Design review of a minibinder for a response regulator receiver domain

The target is a response regulator receiver domain-containing protein from Alphaproteobacteria: MSQRVLIVEDEALIALDLSFCLEALGHEVVATAADSAEALSAAREGIDLAFVDLNLRDGPTGPALGEALARDWDATVIYLTANPRQVGSGVRGPVGILPKPYTEEVLAQAVRFAVSLRQGRSALPPPELRLLTGAATTLERAGRESRF

The starting binder is a helical protein of 94 residues: DELRRLARRFGALQLIFDLFLRDPDKFDPRLKAFVRVIASFILIVDEAKEEGEEITEEMERLYRRARRFLDESDDEEVKEFAAEVRRRYRRRRQ

Predicted complex (target, then binder):
Amino acid sequence: MSQRVLIVEDEALIALDLSFCLEALGHEVVATAADSAEALSAAREGIDLAFVDLNLRDGPTGPALGEALARDWDATVIYLTANPRQVGSGVRGPVGILPKPYTEEVLAQAVRFAVSLRQGRSALPPPELRLLTGAATTLERAGRESRF
Amino acid sequence: DELRRLARRFGALQLIFDLFLRDPDKFDPRLKAFVRVIASFILIVDEAKEEGEEITEEMERLYRRARRFLDESDDEEVKEFAAEVRRRYRRRRQ
Repeated sequence: MSQRVLIVEDEALIALDLSFCLEALGHEVVATAADSAEALSAAREGIDLAFVDLNLRDGPTGPALGEALARDWDATVIYLTANPRQVGSGVRGPVGILPKPYTEEVLAQAVRFAVSLRQGRSALPPPELRLLTGAATTLERAGRESRF
Repeated sequence: DELRRLARRFGALQLIFDLFLRDPDKFDPRLKAFVRVIASFILIVDEAKEEGEEITEEMERLYRRARRFLDESDDEEVKEFAAEVRRRYRRRRQ
């Protein structure tokens, strides 16, 4: 099922690479954003998934941005980062952290997991994905929406 | 659809190609990402041509630059990164 995806990454080459990878998986990258302001502006177009780096053009703002995207725009958020320890265990909303570097196969599995959560299911995540509490919250919410 | 999405990104693609191909040592730590981007671009253009879609002259010029880079590389890592992308595109097309 095609998803509308936001990429939040301040390195243009990395954002392009991720865009091509996600589009090859059948998803639509609706925007790439290099900082929090761009990401929040892009979220107004409606997004399903967001991939968020922790260190952006406006500083180490990714953790709070991921929470806001999940809370305010109902996005399923995965952090993509070389510094996974910068995400505190108390982060609410986002579903997981995928450390850089990752293979295309690991990314594809992480995306399938995120899509499954939105559908009220829980596909097997890659072992490289560190789960956050938002995974359970996303699954529970999708289950309520599908009861009818 | 892919050609339309590629066109939206074309300015960024040109910039990245120009920066990397002018001074490849400057981008050496990002070689994998660069190779995957140009391989993806090539495959999208190849498919558009096979389907009879017209591509712009600017896109054709960039395509030829991208093909030359890959065809002339003797670097085994470059070959492997490009092959990874080709496998990805074959899977989704089947």

The site is mostly helical. On the target, Ala12, Leu13, Ile14, Leu16, Phe20, Cys21 and Ala24 form a nonpolar strip bordered by the acidic Glu11, Asp17, Glu23 and Glu104. The binder faces it with helices 1, 2 and 4. All structures and changes in binding described here come from computation, and none has been measured. Each round mutates the incumbent, the best design so far, and is judged against it. Mutations always refer to the binder.

Round 1 changes leucine 6 to serine and arginine 92 to glycine, and the pair is predicted to destabilize the complex greatly. In the incumbent, Leu6 lies against target Phe20 and Arg92 against target Ala24. The variant has no dependable placement on the target. Serine gives up nonpolar surface and glycine tends to weaken a helix, so either could be responsible.

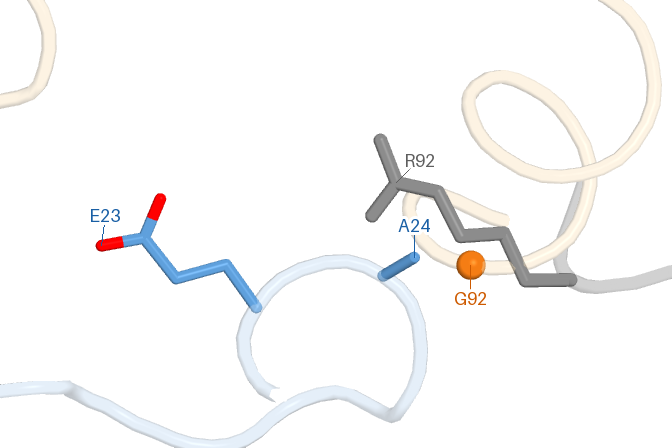
Arginine 92 to glycine near target Glu23 and Ala24, with the old side chain in gray, the new one in orange and target residues in blue. Each close-up shows one of several predicted models, with close polar atoms joined by dashes; the text counts only contacts that most of the models share.

In round 2, phenylalanine 34 to glutamate brings a large predicted destabilization. Phe34, on helix 2, touches target Leu13, whereas the glutamate variant cannot be positioned with confidence. A charge is probably costly where an aromatic ring sat beside a leucine.

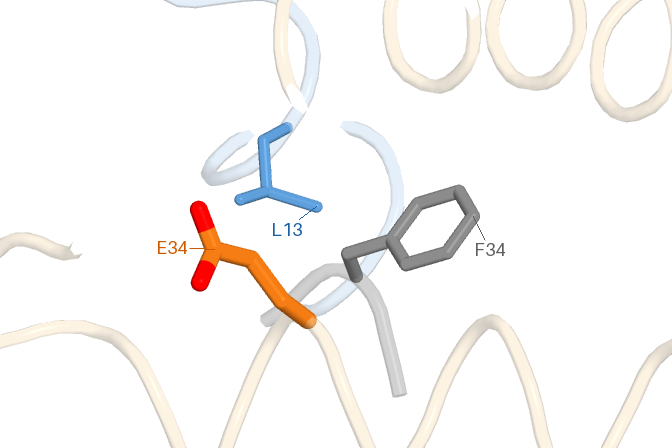
Phenylalanine 34 to glutamate, shown with target Leu13.

Round 3 takes leucine 6 to tyrosine, which is predicted to destabilize the complex severely. Leucine's contact with target Phe20 gives way to an uncertain binding mode. With the serine result, this suggests a need for a medium-sized aliphatic side chain, though only tyrosine has been tested alone.

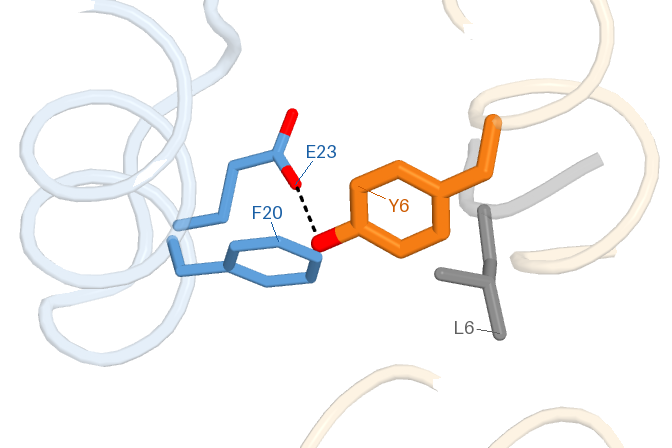
Leucine 6 to tyrosine beside target Phe20 and Glu23.

Round 4 combines leucine 6 to glycine with arginine 36 to tyrosine, and the predicted complex is far less stable. Besides the Leu6 contact with target Phe20, the incumbent has salt bridges from Arg36 to target Asp17 and Glu104. Glycine has no side chain to pack and tyrosine has no positive charge. No reliable arrangement emerges, and the two effects cannot be separated.

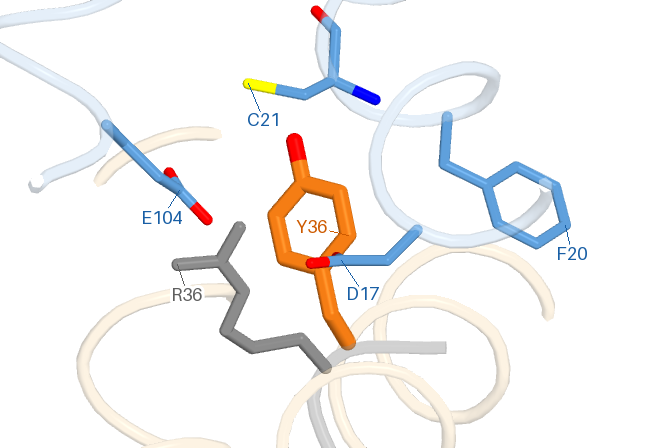
Arginine 36 to tyrosine, overlaid on the earlier design's pose, with target Asp17, Phe20, Cys21 and Glu104.

Isoleucine 16 to phenylalanine, in round 5, is predicted to destabilize the complex strongly. Ile16 nestles against target Ala12, Leu13 and Leu16, but with phenylalanine the binder's position becomes doubtful. Both residues are hydrophobic, so the likely problem is the size and shape of the ring.

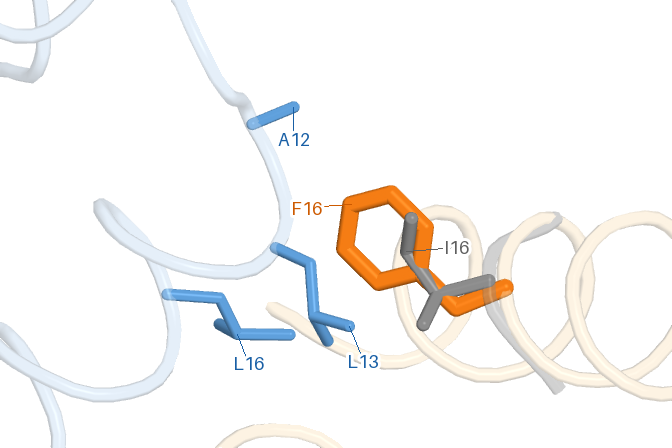
Isoleucine 16 to phenylalanine among target Ala12, Leu13 and Leu16.

Round 6 pairs methionine 59 to valine with arginine 88 to alanine, for a large predicted loss of stability. Met59, on helix 3, has no lasting contact with the target. Arg88 lies along target Cys21 and Ala24 and forms a salt bridge with Glu104. The variant yields no trustworthy complex. Losing the arginine is the more visible cause, but valine could also disturb the binder's fold.

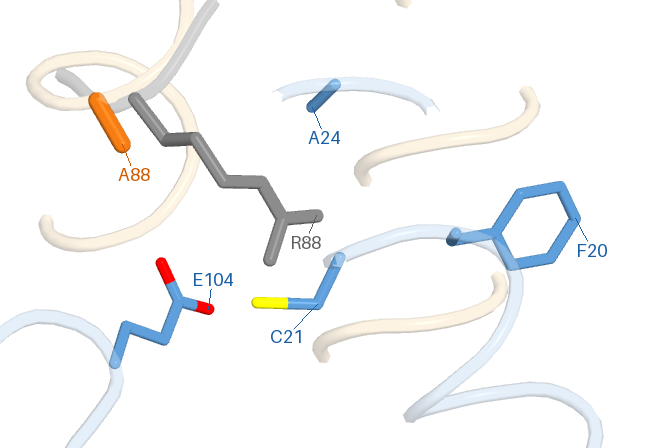
Arginine 88 to alanine, superimposed on the earlier design's pose, with target Phe20, Cys21, Ala24 and Glu104.

Round 7 changes arginine 36 to glutamate and arginine 92 to lysine, which together are predicted to destabilize the complex sharply. The Arg36 salt bridges and the Arg92 contact with target Ala24 are replaced by an unresolved interface. Lysine keeps its position positive, while glutamate would face target Asp17 and Glu104 with a like charge. Both variants at position 36 remove the positive charge, which plausibly matters, although neither isolates it.

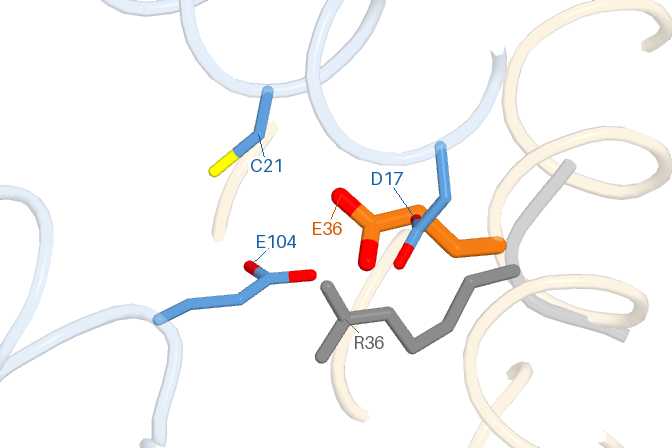
Arginine 36 to glutamate, placed on the earlier design's pose, with target Asp17, Cys21 and Glu104.

With arginine 9 to phenylalanine in round 8, the complex is predicted to be much less stable. Arg9 rests on target Leu16 and forms a salt bridge with Glu23, and the variant finds no convincing fit. Arginine seems to suit this boundary because it offers a nonpolar stem and a charged tip, while phenylalanine offers only nonpolar surface.

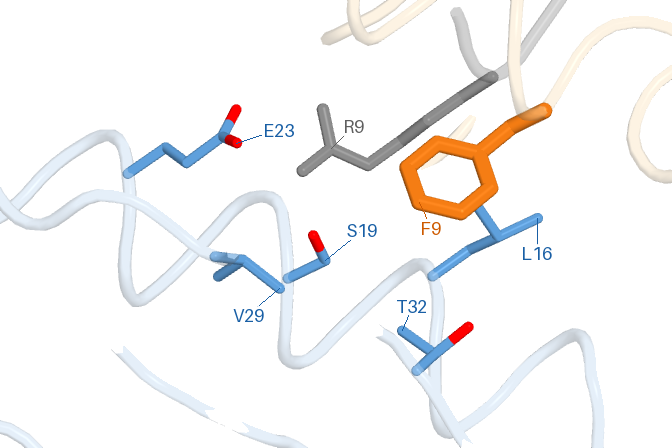
Arginine 9 to phenylalanine, with target Leu16, Ser19, Glu23, Val29 and Thr32.

Round 9 changes arginine 61 to alanine and is predicted to stabilize the complex. Neither side chain at this helix 3 position makes steady contact with the target, and elsewhere binder Phe34 loses its packing against target Leu13. These contacts do not explain the gain. Alanine favors helices, so an effect on the binder's own structure is possible. The Ala61 design becomes the incumbent.

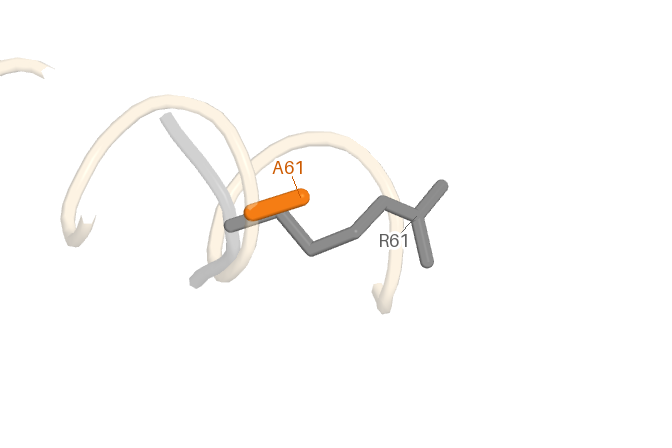
Arginine 61 to alanine, with no target residue close enough to be drawn.

Round 10 tests arginine 88 to alanine alone, and it is predicted to destabilize the complex. The packing against target Cys21 and Ala24 and the salt bridge to Glu104 shrink to a faint touch on Glu104. Binder Arg9, Ala12 and Phe27 gain contacts with target Ser19, Leu16 and Leu13, respectively, without making up the loss. Arginine's reach and charge thus appear useful here. The setback is milder than in round 6, but that variant also had Val59 and lacked Ala61.

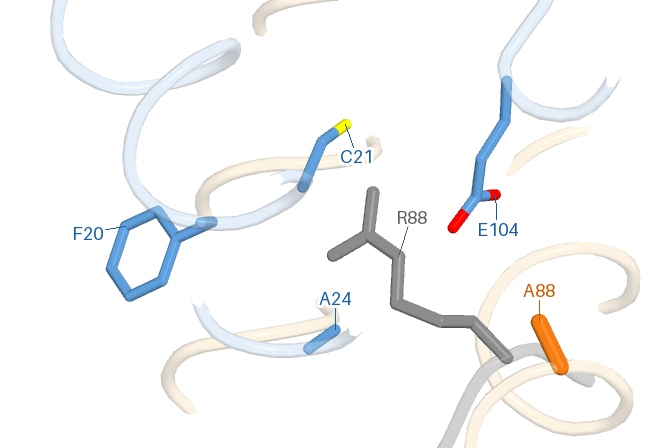
Arginine 88 to alanine, with target Phe20, Cys21, Ala24 and Glu104.

In round 11, leucine 6 to phenylalanine and phenylalanine 34 to histidine are predicted to destabilize the complex heavily. In the incumbent, Leu6 meets target Phe20 and Phe34 only grazes target Leu13. The variant's placement is unreliable. Another ring at position 6 may fit poorly, as tyrosine seemed to. Histidine, like glutamate, also makes position 34 more polar, which might upset packing within the binder.

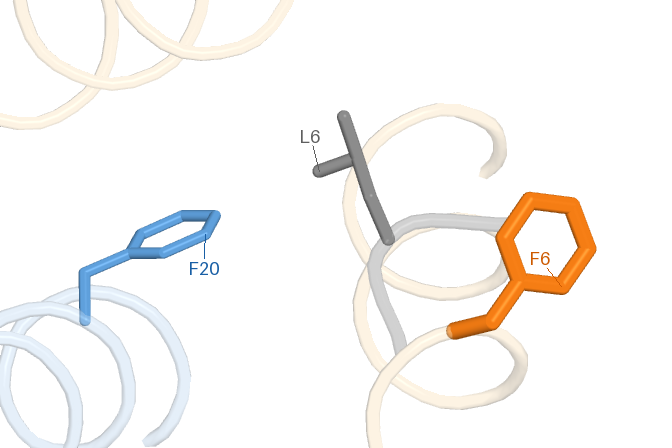
Leucine 6 to phenylalanine, overlaid on the earlier design's pose, beside target Phe20.

Round 12 makes the conservative mutation aspartate 46 to glutamate, and the predicted destabilization is large. Neither residue has a persistent target contact, and the only difference at the interface is added packing of binder Ile16 against target Ala12. The contacts leave this result unexplained.

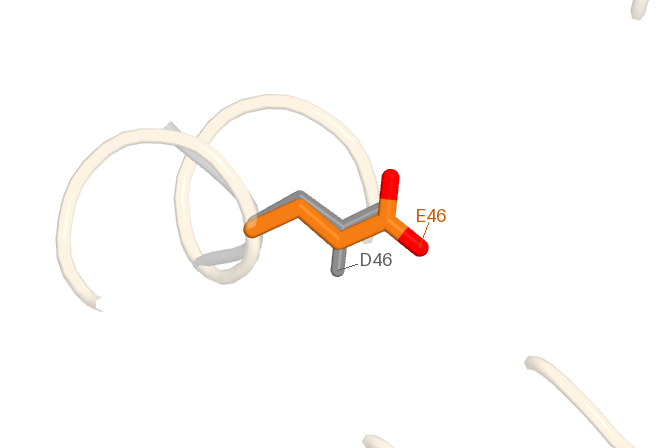
Aspartate 46 to glutamate, with no target residue near enough to appear.

Glutamate 84 to histidine, in round 13, is predicted to destabilize the complex by a wide margin. Locally it looks attractive, since a like-charge approach to target Glu104 becomes a hydrogen bond. Binder Tyr89 also gains a hydrogen bond to that glutamate, while binder Phe34 and Arg36 gain packing against target Leu13 and Cys21, respectively. However, binder Arg88 leaves target Cys21 and Ala24. That shift may contribute, but the contacts do not clearly account for so large a loss.

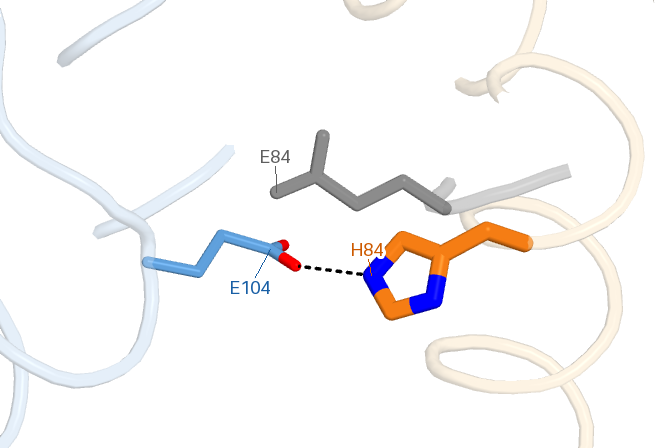
Glutamate 84 to histidine next to target Glu104.

Round 14 changes arginine 30 to threonine and serine 40 to asparagine, and predicted stability is essentially unchanged. Threonine gives up the salt bridge to target Glu11 and only brushes Leu13, while asparagine keeps serine's contact with target Phe20. Binder Ile16 gains packing against target Ala12 and Leu16, and binder Phe34 against target Leu13. Binder Arg36 and Arg88 lose packing against target Asp17 and Cys21, respectively, and binder Glu84 is no longer close to target Glu104. The Glu11 salt bridge looks dispensable, at least in this combination. The incumbent stays.

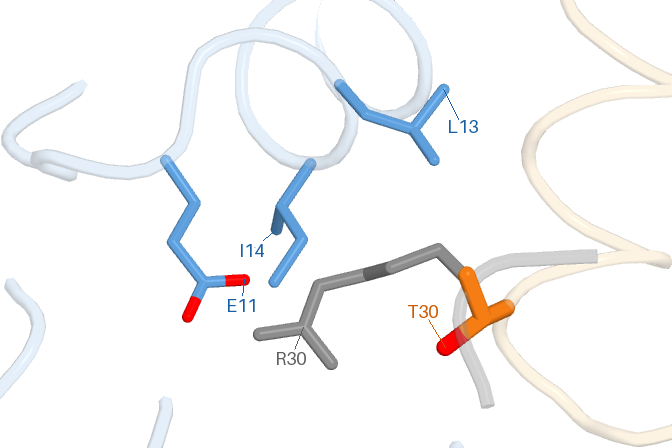
Arginine 30 to threonine, with target Glu11, Leu13 and Ile14.

Round 15 joins arginine 9 to valine with alanine 33 to isoleucine, a combination predicted to destabilize the complex greatly. Arg9 spans target Leu16 and Glu23, and Ala33 sits against target Leu13 and Asp17. No credible binding mode remains. Valine cannot form the salt bridge, and both new residues branch close to the backbone, which can be awkward in a helix. Either mutation may be to blame.

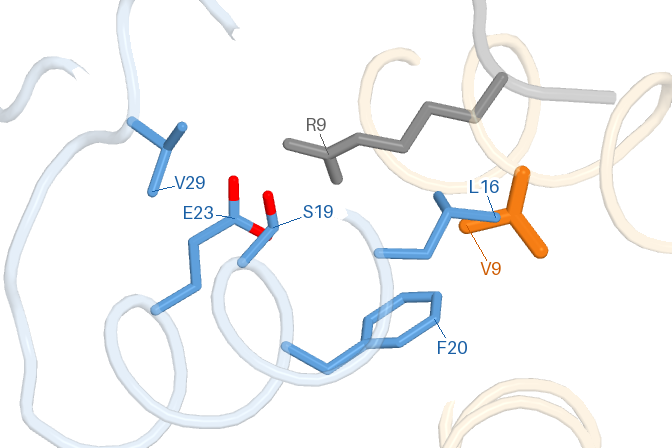
Arginine 9 to valine, set on the earlier design's pose, with target Leu16, Ser19, Phe20, Glu23 and Val29.

For round 16, arginine 9 to methionine and isoleucine 44 to tyrosine give a far less stable predicted complex. The incumbent's Arg9 contacts, and that of Ile44 with target Phe20, give way to an ill-defined interface. Methionine preserves a long flexible chain but, like phenylalanine and valine, cannot pair with target Glu23. This fits a need for positive charge at position 9, though tyrosine might also crowd target Phe20.

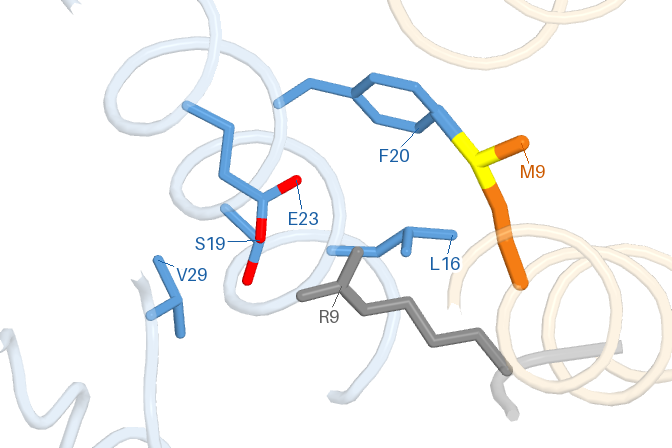
Arginine 9 to methionine, with target Leu16, Ser19, Phe20, Glu23 and Val29.

Round 17 changes isoleucine 16 to valine and alanine 33 to methionine, and the pair is predicted to stabilize the complex. Ile16 in the incumbent packs only against target Leu13, whereas Val16 also meets Ala12 and Leu16. Met33 keeps alanine's contacts with target Leu13 and Asp17 and extends to Ile14. Binder Ala12 gains packing against target Leu16, and binder Tyr89 a hydrogen bond to target Glu104. Binder Arg36 loses its packing against target Asp17 but keeps the salt bridge, binder Arg88 leaves target Cys21, and binder Glu84 is no longer near target Glu104.

A compact residue at position 16 may let the helices seat closely, consistent with the phenylalanine result. Unbranched methionine may reach along the target in a way isoleucine could not. Neither mutation is tested alone, so the credit belongs to the pair, and both are kept.

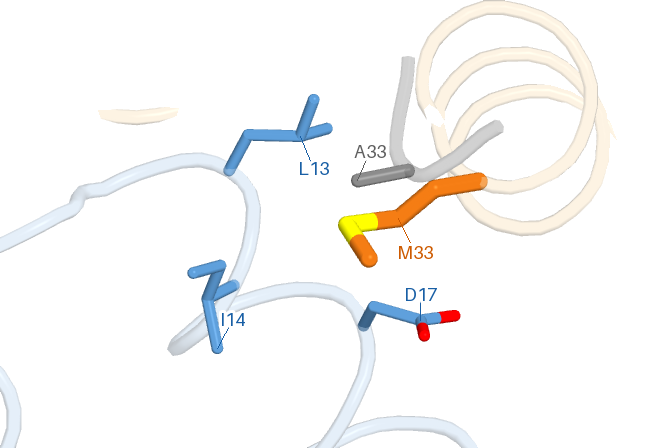
Alanine 33 to methionine, with target Leu13, Ile14 and Asp17.

The best design overall carries Val16, Met33 and Ala61. It is predicted to form a far more stable complex than the starting binder, with a confidently modelled interface. Its sequence is: DELRRLARRFGALQLVFDLFLRDPDKFDPRLKMFVRVIASFILIVDEAKEEGEEITEEMEALYRRARRFLDESDDEEVKEFAAEVRRRYRRRRQ

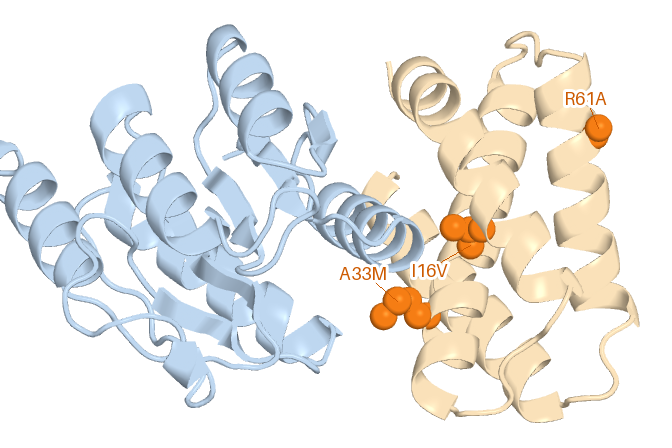
The whole final complex, with the target in pale blue, the binder in pale orange and the side chains that differ from the start as orange spheres.

The predictions favor a binder that covers the target's nonpolar strip with well-fitted aliphatic side chains. Binder Leu6, Leu13, Val37 and Ile44 surround target Phe20, along with Ser40, where asparagine appears tolerated. Binder Ala12, Leu13, Val16 and Val37 cover target Leu16. Around target Leu13, the favored combination is a small branched residue at binder position 16 and a long flexible one at 33 that reaches target Ile14.

At the acidic rim, the predictions favor arginines, with binder Arg5 and Arg9 pairing with target Glu23, Arg36 with Asp17, and Arg88 with Glu104. Single mutations support Arg9 and Arg88 most directly. Binder Tyr89 adds packing against target Ala24 and a hydrogen bond to Glu104.

The predictions argue against aromatic rings at binder positions 6, 9 and 16, polar replacements for Phe34, and removing the positive charges at 9, 36 and 88. They also favor keeping binder Asp46 and Glu84 and adopting Ala61, for reasons the target contacts do not make clear.